Tuning a minibinder against B1L550

The starting design is a 94-residue minibinder that rests a strand and a helix against its target, the protein with UniProt accession B1L550.

Starting design: GEIRVTVEIEKDGKRIRFIYTFTSPEELEKALKEIERIIRRKGADRVRITVEASSEEEAERLADELRELAERLGYDEIEVTREGNRFTVEAERE

Target, possibly one domain of the full protein: MRLPEELLERARDIHSEAPSHRIKLDRVGSFGLKVPVEFKGFLLLAEADVWVSLPEGRRGVDLSRQVEAIYELSNPPKDPFSLCREAAISLLEKLNYADSSGVSIRFDAPLQDGESLKYYGVEISSIASDEIINKIRVEILGMTACPCTAELIRAYKSSEIAATHTQRSLGILEVSTKAEHPDPDKLASIIERAMSSPLRTYTKRPDEGGLVIRSLSNARLAEDVVREMIHLFLEEFGHLPEDTHILAAVRSMESVHMHDIYAERSFSLDEIRKEISSH

Modelled complex:
């Protein structure tokens, strides 16, 4: 049933009123929206949040316009990074009382793995005001091998065959920048290359043996995985603006412990360059 | 070389600025398509695009491409200024 439109003339416009408590709000939005995106030829279902700032003198946000802004841009489905940035700009235009807007989009990104696929986590956001700040977080699992146990076993057996515990480790790269979002595949590659070896969807026995040997030959402390991620990141993305902020982290699900190990470093490009050049 | 593109769009006294940086031509082409979509949707009164190219040859080619883009977007007054590897396209309409 559709109500008569004549009622709009008789009803108060609650959203445009001044609130009884004149307090600005930083984020007023619609969260958990399902949006289709196209990424590397795949049609993916993503989850999105959209929001705007709300000035002290305005009681409410036109929430249907927020939802409209992102759905208009998501049909037909397109690249999630362009969608994220364009939607943030569109929100400021459609909701002209706002000082800023934001969009976040989350999806599992496919990555070729031999004849199969594997997936890694991507969350992107764009916050627009008189400029745009873009953020991307990539999470991907890899294999780590403990170098301390490997060395102890080598010393015990006096053998060329090393053994140690291996485990899955979650690598994390998060980048906040005024430039466009970095390519998530490049971020995922940096994380995997920093690990002792990548994880595979499946392997046959000869390939599995090779993978294990690779991981043992490339045993790394969680701390050194983080350092390697930073090194590789600077090689690939050192061109980003100097105030770009990065977080590099590893959470290792240690196979011989009841708990996880965690290592993290956050920095700006300006900060890390000064740190490295002082040595 | 690094290529930097800065876009400033103004409509009804409100301005927004965004930046692209690249190390490859493929990234640049994707960025130009996105910039065109943003400007077309915004319907800006004034647009300023500043490019710092990796060479003078690249700057000349990109300036031609951005002039054509401004014409496709329907701007009446288009001014291109270039200094070495850097150029600015300013476009206005009423």
């Amino acid at each position: 049933m559709r109500l008569p439109e004549e009622l709009l003339e008789r009803a108060r416009d609650i959203h445009s009123e001044a609130p009884s408590h004149r307090i600005k709000l930083d984020r007023v939005g619609s969260f958990g929206l399902k949006v289709p995106v196209e990424f590397k030829g795949f049609l993916l279902l993503a989850e999105a949040d959209v929001w705007v700032s709300l000035p002290e003198g305005r009681r409410g946000v036109d929430l249907s316009r927020q939802v409209e802004a992102i759905y208009e841009l998501s049909n037909p489905p397109k690249d999630p990074f362009s969608l994220c940035r364009e939607a943030a700009i569109s929100l400021l235009e459609k909701l002209n009382y706002a000082d800023s807007s934001g969009v976040s989009i989350r999806f599992d990104a496919p990555l070729q793995d031999g004849e199969s696929l594997k997936y890694y986590g991507v969350e992107i956001s764009s916050i627009a005001s008189d400029e745009i700040i873009n953020k991307i977080r990539v999470e991907i699992l890899g294999m780590t091998a403990c170098p301390c146990t490997a060395e102890l076993i080598r010393a015990y057996k006096s053998s060329e065959i090393a053994a140690t515990h291996t485990q899955r480790s979650l690598g994390i790269l998060e980048v906040s920048t005024k430039a466009e979002h970095p390519d998530p595949d490049k971020l995922a590659s940096i994380i995997e290359r920093a690990m002792s070896s990548p994880l595979r969807t499946y392997t046959k026995r000869p390939d599995e043996g090779g993978l294990v040997i690779r991981s043992l030959s490339n045993a790394r402390l969680a701390e050194d995985v983080v350092r390697e991620m930073i090194h590789l990141f600077l090689e690939e993305f050192g061109h980003l603006p100097e105030d770009t902020h990065i977080l590099a982290a590893v959470r290792s699900m240690e196979s011989v412990h009841m708990h996880d190990i965690y290592a993290e470093r956050s920095f700006s490009l300006d900060e890390i360059r000064k740190e490295i050049s002082s040595h | 070389g690094e290529i930097r593109v800065t876009v400033e769009i103004e409509k009804d006294g409100k301005r927004i600025r965004f930046i692209y940086t690249f190390t490859s031509p493929e990234e640049l082409e994707k960025a130009l398509k996105e910039i065109e979509r943003i400007i077309r949707r915004k319907g800006a009164d004034r647009v300023r695009i500043t490019v710092e190219a990796s060479s003078e040859e690249e700057a000349e080619r990109l300036a031609d491409e951005l002039r054509e883009l401004a014409e496709r977007l329907g701007y009446d007054e288009i001014e291109v200024t270039r200094e070495g590897n850097r150029f600015t396209v300013e476009a206005e309409r009423e």

The binder's second strand runs past target Asp130, Ile132, Lys178 and Glu180, while its first helix meets target Leu73, Ser82, Arg85, Glu86 and Ile89. All structures and outcomes here are computed, and none has been confirmed by experiment. Each variant is built on and compared with the baseline, the best design so far. Mutations are always in the binder.

1. Q: Glutamate goes in place of Ile19, which rests on target Lys178, and leucine in place of Lys42, which grazes target Glu93. Is predicted binding better, worse or equivalent? A: Equivalent, so the baseline stays. Glu19 still touches target Lys178, and Leu42 lies against target Ile89 and Glu93, with no net benefit.

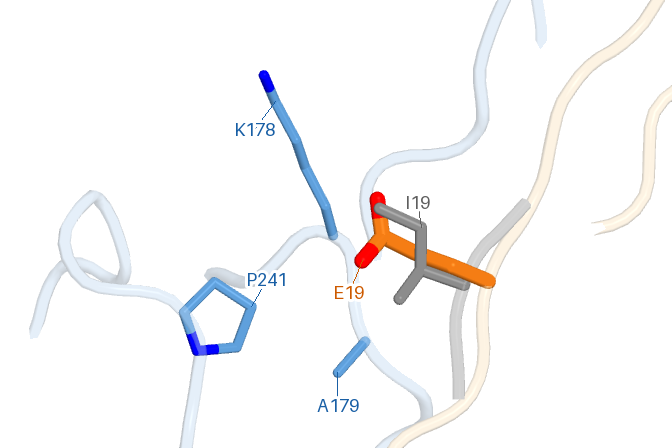
Glutamate in place of Ile19 near target Lys178, Ala179 and Pro241, with the old side chain gray, the new one orange and target residues blue. Only one of the repeated predictions is pictured each time, with dashes for its possible hydrogen bonds; the text follows the consensus of the predictions, so the two can differ.

2. Q: This variant puts leucine in place of Ile19, arginine in place of Thr21 and threonine in place of Lys42. The old residues meet target Lys178, Glu180 and, faintly, Glu93, respectively. True or false: it is predicted to bind less tightly? A: False; modelled binding is far tighter, and this becomes the baseline. Leu19 touches target Lys178 and Ala179 and pairs backbones with Glu180. Arg21 reaches target His239 and Pro241, and Thr42 rests on target Glu93. A better-seated strand may explain the gain, though no mutation is isolated.

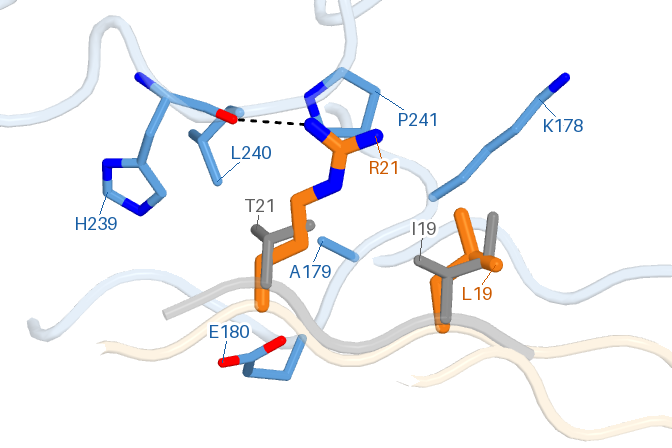
Arginine in place of Thr21 and leucine in place of Ile19, beside target Lys178 to Glu180 and His239 to Pro241.

3. Q: Binder Arg21 hydrogen-bonds to target Glu180 and His239 and leans on Pro241. Does glutamate in its place weaken or strengthen the predicted grip? A: Neither, and the baseline stands. Glu21 only skims those loops, while binder Lys30 gains a salt bridge to target Asp79, which may compensate.

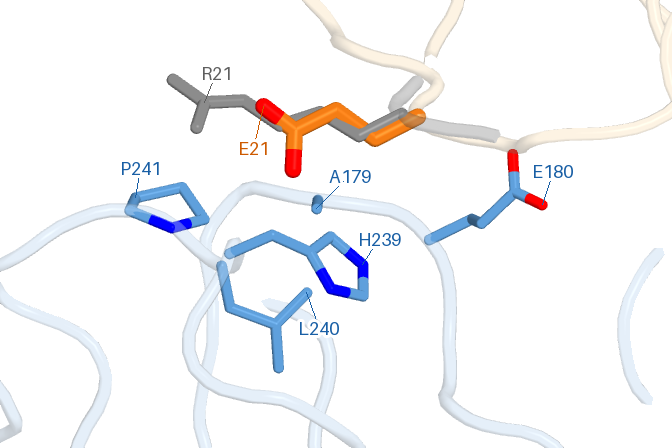
Glutamate in place of Arg21, near target Glu180, His239 and Pro241.

4. Q: Next come phenylalanine in place of Leu19, methionine in place of Arg41 and lysine in place of Thr42. Leu19 lies along target Lys178 to Glu180, Arg41 meets target Glu72 and Leu73, and Thr42 touches target Glu93. Is the binder likely to be stickier? A: No, it is predicted to be far less sticky and is dropped. No reliable pose emerges. The phenylalanine ring might crowd the strand, but the contacts cannot assign blame.

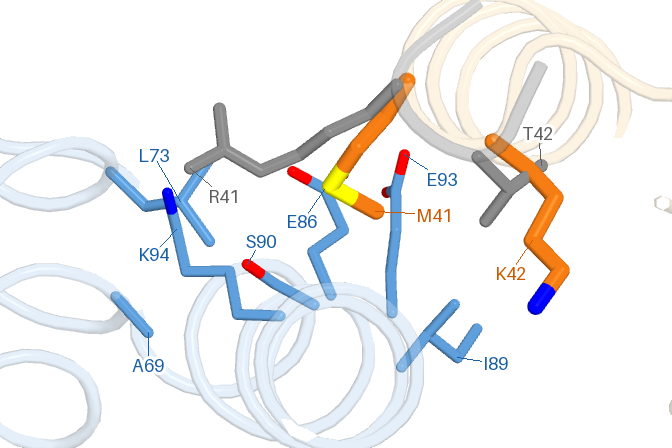
Methionine in place of Arg41 and lysine in place of Thr42, with target Leu73, Glu86, Ile89 and Glu93.

5. Q: Phenylalanine goes in place of Thr42, which touches target Glu93, and isoleucine in place of Val47, which has no lasting target contact. Is an improvement predicted? A: Yes, and both carry forward. Phe42 covers target Ile89 as well as Glu93, and binder Lys11 gains a salt bridge to that glutamate. Ile47 stays off the interface. Covering a hydrophobic patch with a ring is a plausible reason, though Ile47 could help indirectly.

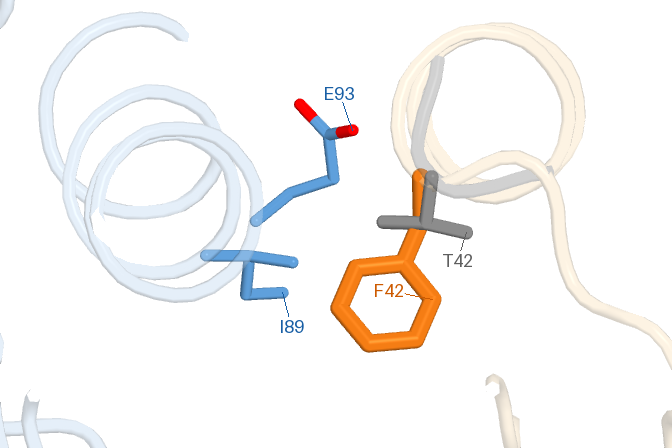
Phenylalanine in place of Thr42, beside target Ile89 and Glu93.

6. Q: Binder Lys11 forms a salt bridge with target Glu93. Is arginine in its place any cause for worry? A: No, predicted binding is about the same, and the baseline keeps lysine. Arg11 makes the same bridge, suggesting that either positive side chain serves.

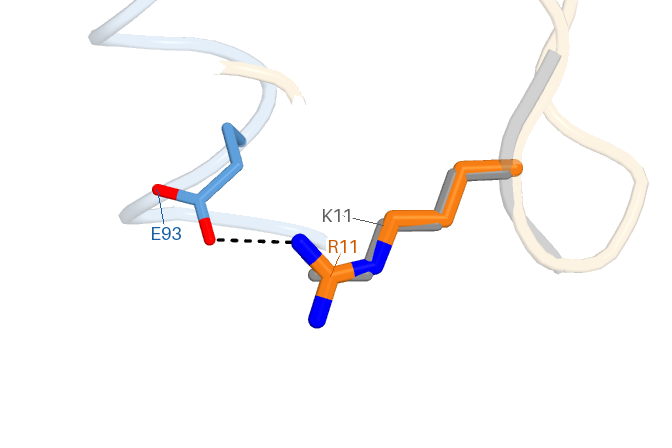
Arginine in place of Lys11, beside target Glu93.

7. Q: Valine goes in place of Arg21, which hydrogen-bonds through its backbone to target Glu180 and rests on Pro241. Better, worse or equivalent? A: Equivalent in the prediction, so the baseline holds. Val21 settles against target Ala179, and binder Arg4 bonds to the backbone of target His239. The long, charged side chain seems dispensable.

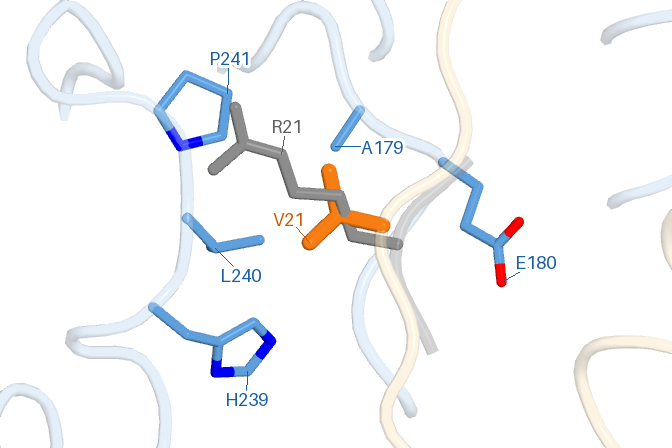
Valine in place of Arg21, near target Ala179, Glu180 and Pro241.

8. Q: Valine in place of Arg21 returns, with arginine in place of Lys14 and phenylalanine in place of Leu66. Lys14 bonds to the target backbone at Leu92, Asn96 and Ala98, while Leu66 is off the interface. True or false: predicted binding loosens? A: False; it tightens, giving a new baseline. Arg14 rests on target Leu92 and keeps the Asn96 and Ala98 bonds. Val21 meets target Ala179, Glu180 and His239, and Phe66 makes no lasting contact. Since valine alone is neutral, the gain probably involves Arg14's broad hydrogen-bonding tip, an internal effect of Phe66, or both.

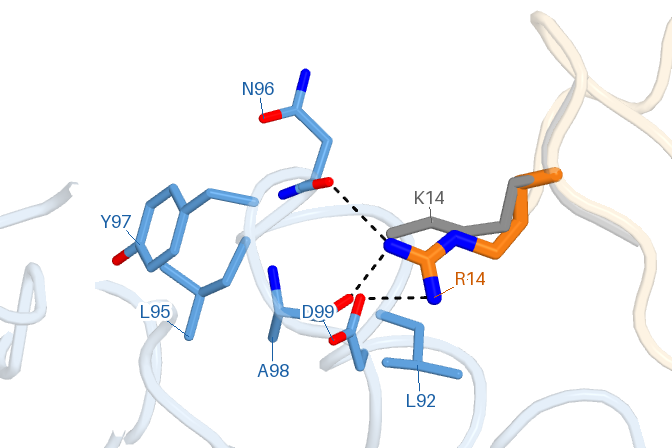
Arginine in place of Lys14, with target Leu92, Asn96 and Ala98.

9. Q: Take asparagine in place of Arg4, serine in place of Arg14, histidine in place of Arg15 and leucine in place of Val21. Arg4 and Val21 contact target His239, Arg14 holds the target's Asn96 loop, and Arg15 brushes target Ser129 and Asp130. Does the grip weaken or strengthen? A: The predicted grip weakens sharply, and the variant is discarded. Its placement is too uncertain to read contacts. Serine may be too short to do Arg14's job, but any of these mutations could contribute.

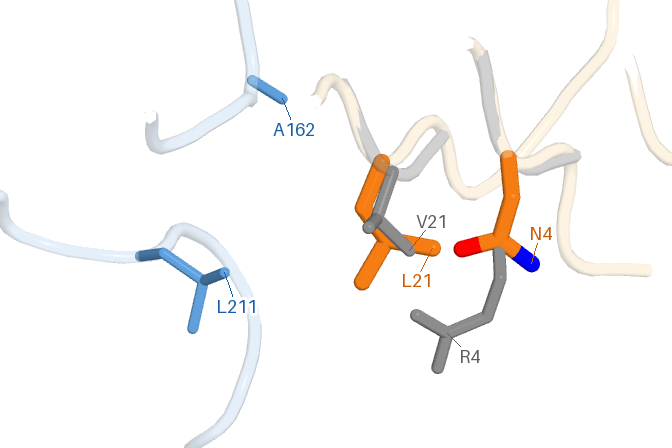
Leucine in place of Val21 and asparagine in place of Arg4, with the old binder overlaid on the new pose near target Ala162 and Leu211.

10. Q: This variant has glutamine in place of Arg4, leucine in place of Ile16, lysine in place of Arg17 and arginine in place of Phe42. In order, the old residues contact target His239; Leu92 and Ile132; Asp130 and Ile132; and Ile89 and Glu93. Is it likely to be stickier? A: No, it is modelled as far less sticky, so the baseline remains. Gln4 loses its contact, Leu16 shifts to target Ile89, and Lys17 preserves the backbone pairing. Arg42 forms a salt bridge with target Glu93 but leaves Ile89. Lost hydrophobic packing may outweigh the new charge pair.

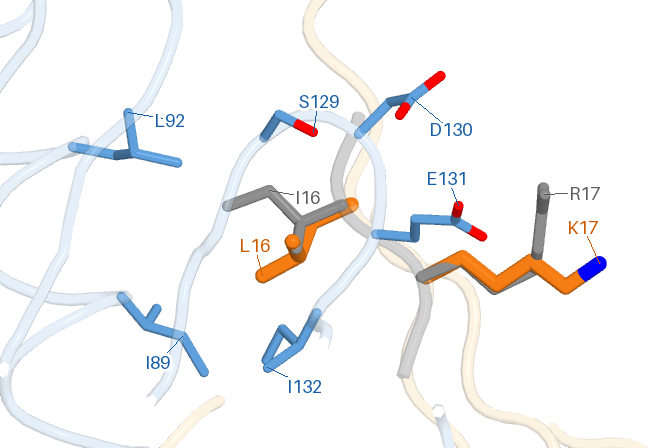
Leucine in place of Ile16 and lysine in place of Arg17, with target Ile89, Leu92, Asp130 and Ile132.

11. Q: Consider lysine in place of Glu27, isoleucine in place of Ala31, leucine in place of Arg41 and threonine in place of Asp45. Only Arg41 has steady contacts, bridging to target Glu72 and touching Leu73. Is this a predicted improvement? A: Yes, a slight one, and all four are kept. Leu41 lies against target Leu73 and Glu86, Ile31 grazes target Glu180, and the others remain off the interface. Nonpolar packing may be enough at position 41, though its share of the gain is unknown.

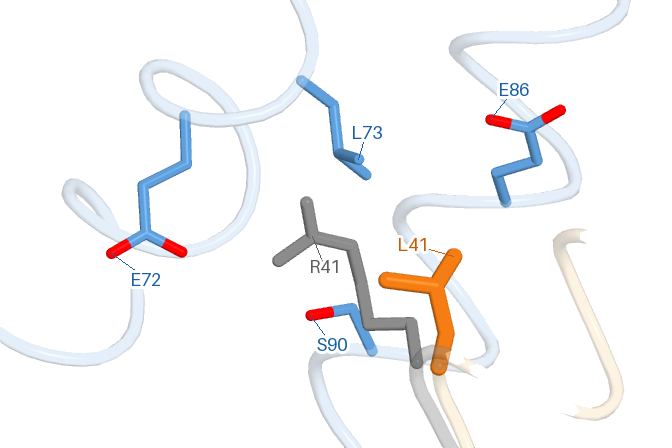
Leucine in place of Arg41, near target Glu72, Leu73 and Glu86.

12. Q: Valine goes in place of Phe22, which skims target Glu180, and aspartate in place of Thr45, which is off the interface. Should we worry about binding? A: No, it is predicted to change little, and the baseline stays. Neither new residue holds the target. Elsewhere on the second strand, gained and lost contacts may cancel.

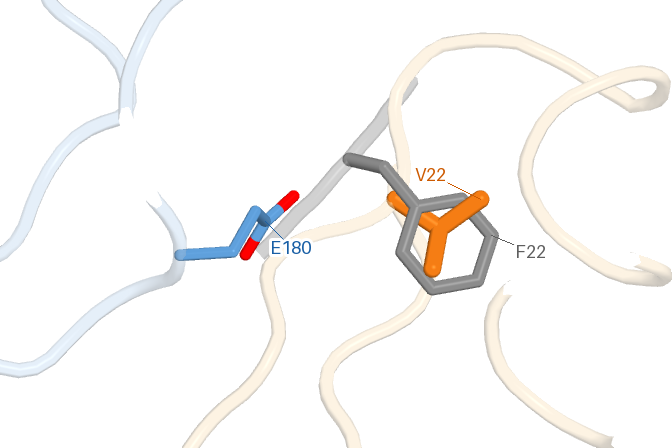
Valine in place of Phe22, near target Glu180.

13. Q: Now try methionine in place of Leu19, glutamate in place of Lys33 and tryptophan in place of Phe42. Leu19 lines target Lys178 to Glu180, Lys33 has no steady partner there, and Phe42 covers target Ile89 and Glu93. Better, worse or equivalent? A: Slightly better by prediction, making this the baseline. Met19 extends to target Pro241 and Trp42 to target Leu92, both keeping the earlier contacts, while Glu33 stays clear. Greater hydrophobic reach may help, though the mutations are not separated.

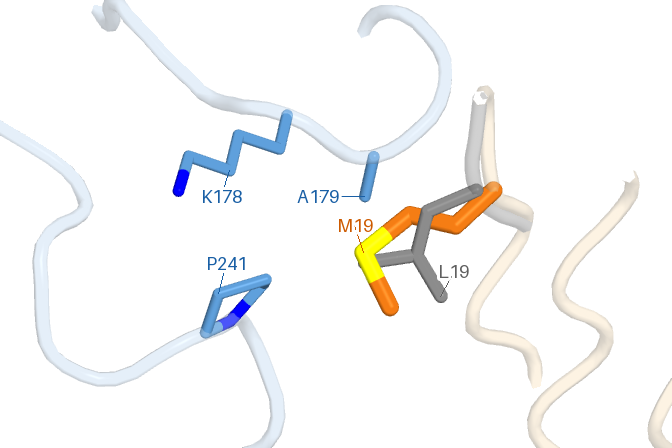
Methionine in place of Leu19, with target Lys178, Ala179 and Pro241.

14. Q: Binder Ile31 now has no lasting target contact. True or false: tyrosine in its place loosens predicted binding? A: False; binding is roughly equal, and isoleucine stays. Tyr31 reaches target Glu180, but that extra touch apparently adds little.

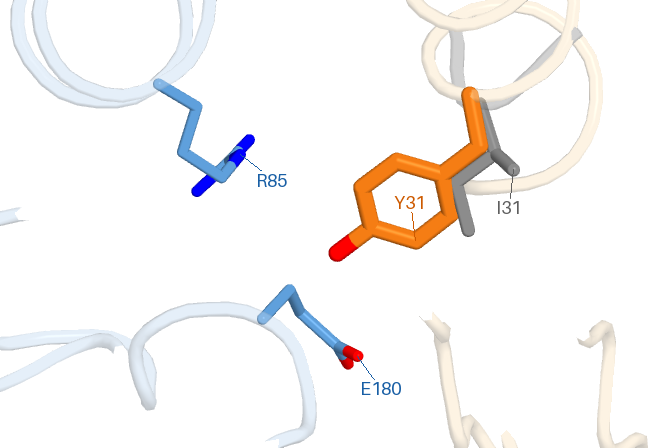
Tyrosine in place of Ile31, near target Arg85 and Glu180.

15. Q: Lysine goes in place of Arg4, now just brushing target His239 and Pro241, and isoleucine in place of Phe22, which grazes target Glu180. Does the modelled grip weaken or strengthen? A: Neither, so the baseline is unchanged. Lys4 has no steady contact, and Ile22 still only grazes the target. Both positions seem peripheral.

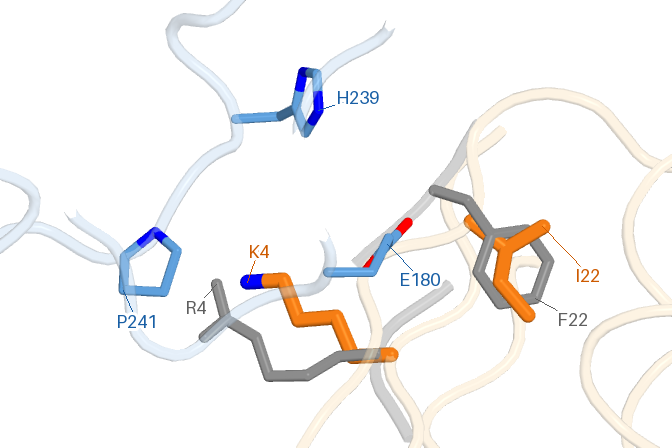
Lysine in place of Arg4 and isoleucine in place of Phe22, with target Glu180, His239 and Pro241.

16. Q: Binder Tyr20 lies against target Glu180. Is asparagine in its place likely to make the binder stickier? A: No, predicted binding is far weaker, and tyrosine stays. The variant finds no dependable pose. This lone mutation suggests that the large ring supports the interface, the binder's own fold or both, in a way a small polar side chain cannot.

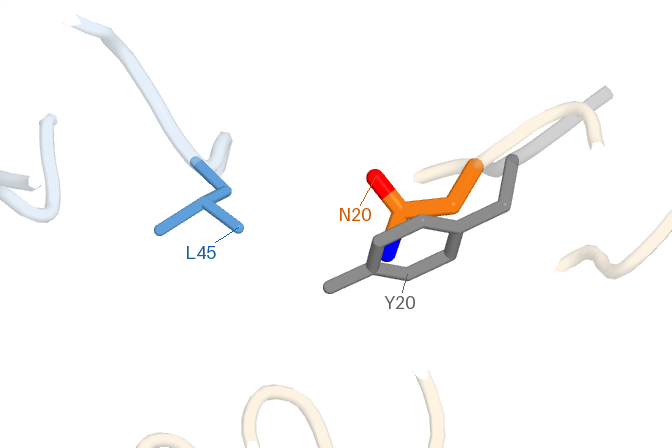
Asparagine in place of Tyr20, with the old binder overlaid on the new pose near target Leu45.

17. Q: Tyrosine in place of Ile31 is paired with lysine in place of Glu65. Neither old residue steadily touches the target. Is an improvement predicted? A: No, a slight step backward, and neither is kept. Tyr31 hydrogen-bonds to target Glu180, while binder Met19 loses its backbone bond to that residue. Tyrosine alone is neutral, which points to Lys65 or the combination, but Lys65 makes no target contact that would explain it.

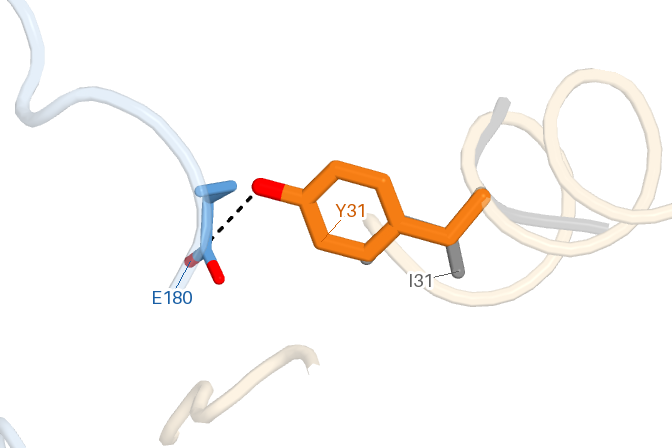
Tyrosine in place of Ile31, beside target Glu180.

18. Q: Valine goes in place of Thr50, on the third strand and away from the target. Is that cause for concern? A: No, it is predicted to leave binding alone, and the baseline stands. Val50 is also out of reach, probably why it matters little.

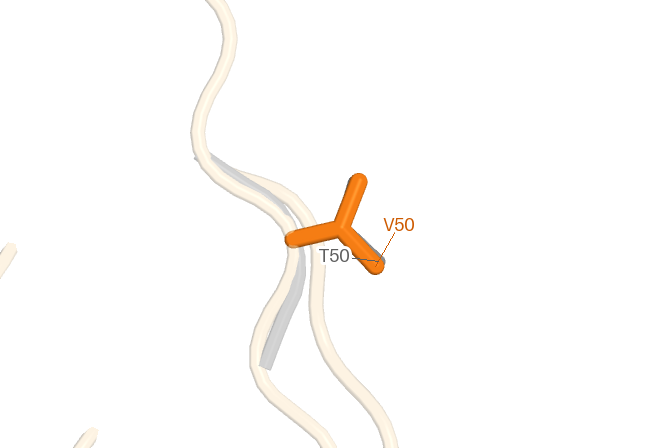
Valine in place of Thr50, with no target residue close enough to draw.

The best design overall is variant 13, which has a confidently modelled interface and is predicted to bind far better than the start.

Final design: GEIRVTVEIEKDGRRIRFMYVFTSPEKLEKILEEIERIIRLWGATRIRITVEASSEEEAERLADEFRELAERLGYDEIEVTREGNRFTVEAERE

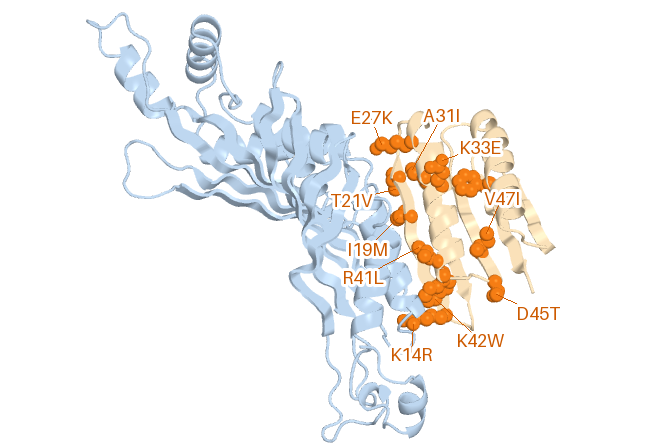
The final complex, with the target pale blue, the binder pale orange and side chains that differ from the start as orange spheres.

So what does this target want? The predictions favor a binder strand that pairs backbones with target Asp130 and Ile132 through position 17, and with target Glu180 through position 19. The better designs carry leucine or methionine at 19, keep hydrophobic Ile16 and Phe18 against target Ile132, and retain Tyr20, the one residue whose importance a single mutation exposes. A long hydrogen-bond donor at 14 suits the backbone of the target's Asn96 loop. Position 21 is permissive, accepting arginine, glutamate or valine.

On the binder's helix, the favored designs put a large aromatic at 42 over target Ile89 and Glu93, with nonpolar Ile38 and Leu41 nearby. Salt bridges flank this patch, from binder Lys11, Glu34 and Arg37 to target Glu93, Arg85 and Glu86, respectively.

The predictions argue against a small polar residue at 20. They also warrant caution with phenylalanine at 19, serine at 14, leucine at 16 and a positive charge at 42, although those setbacks all involve other mutations too.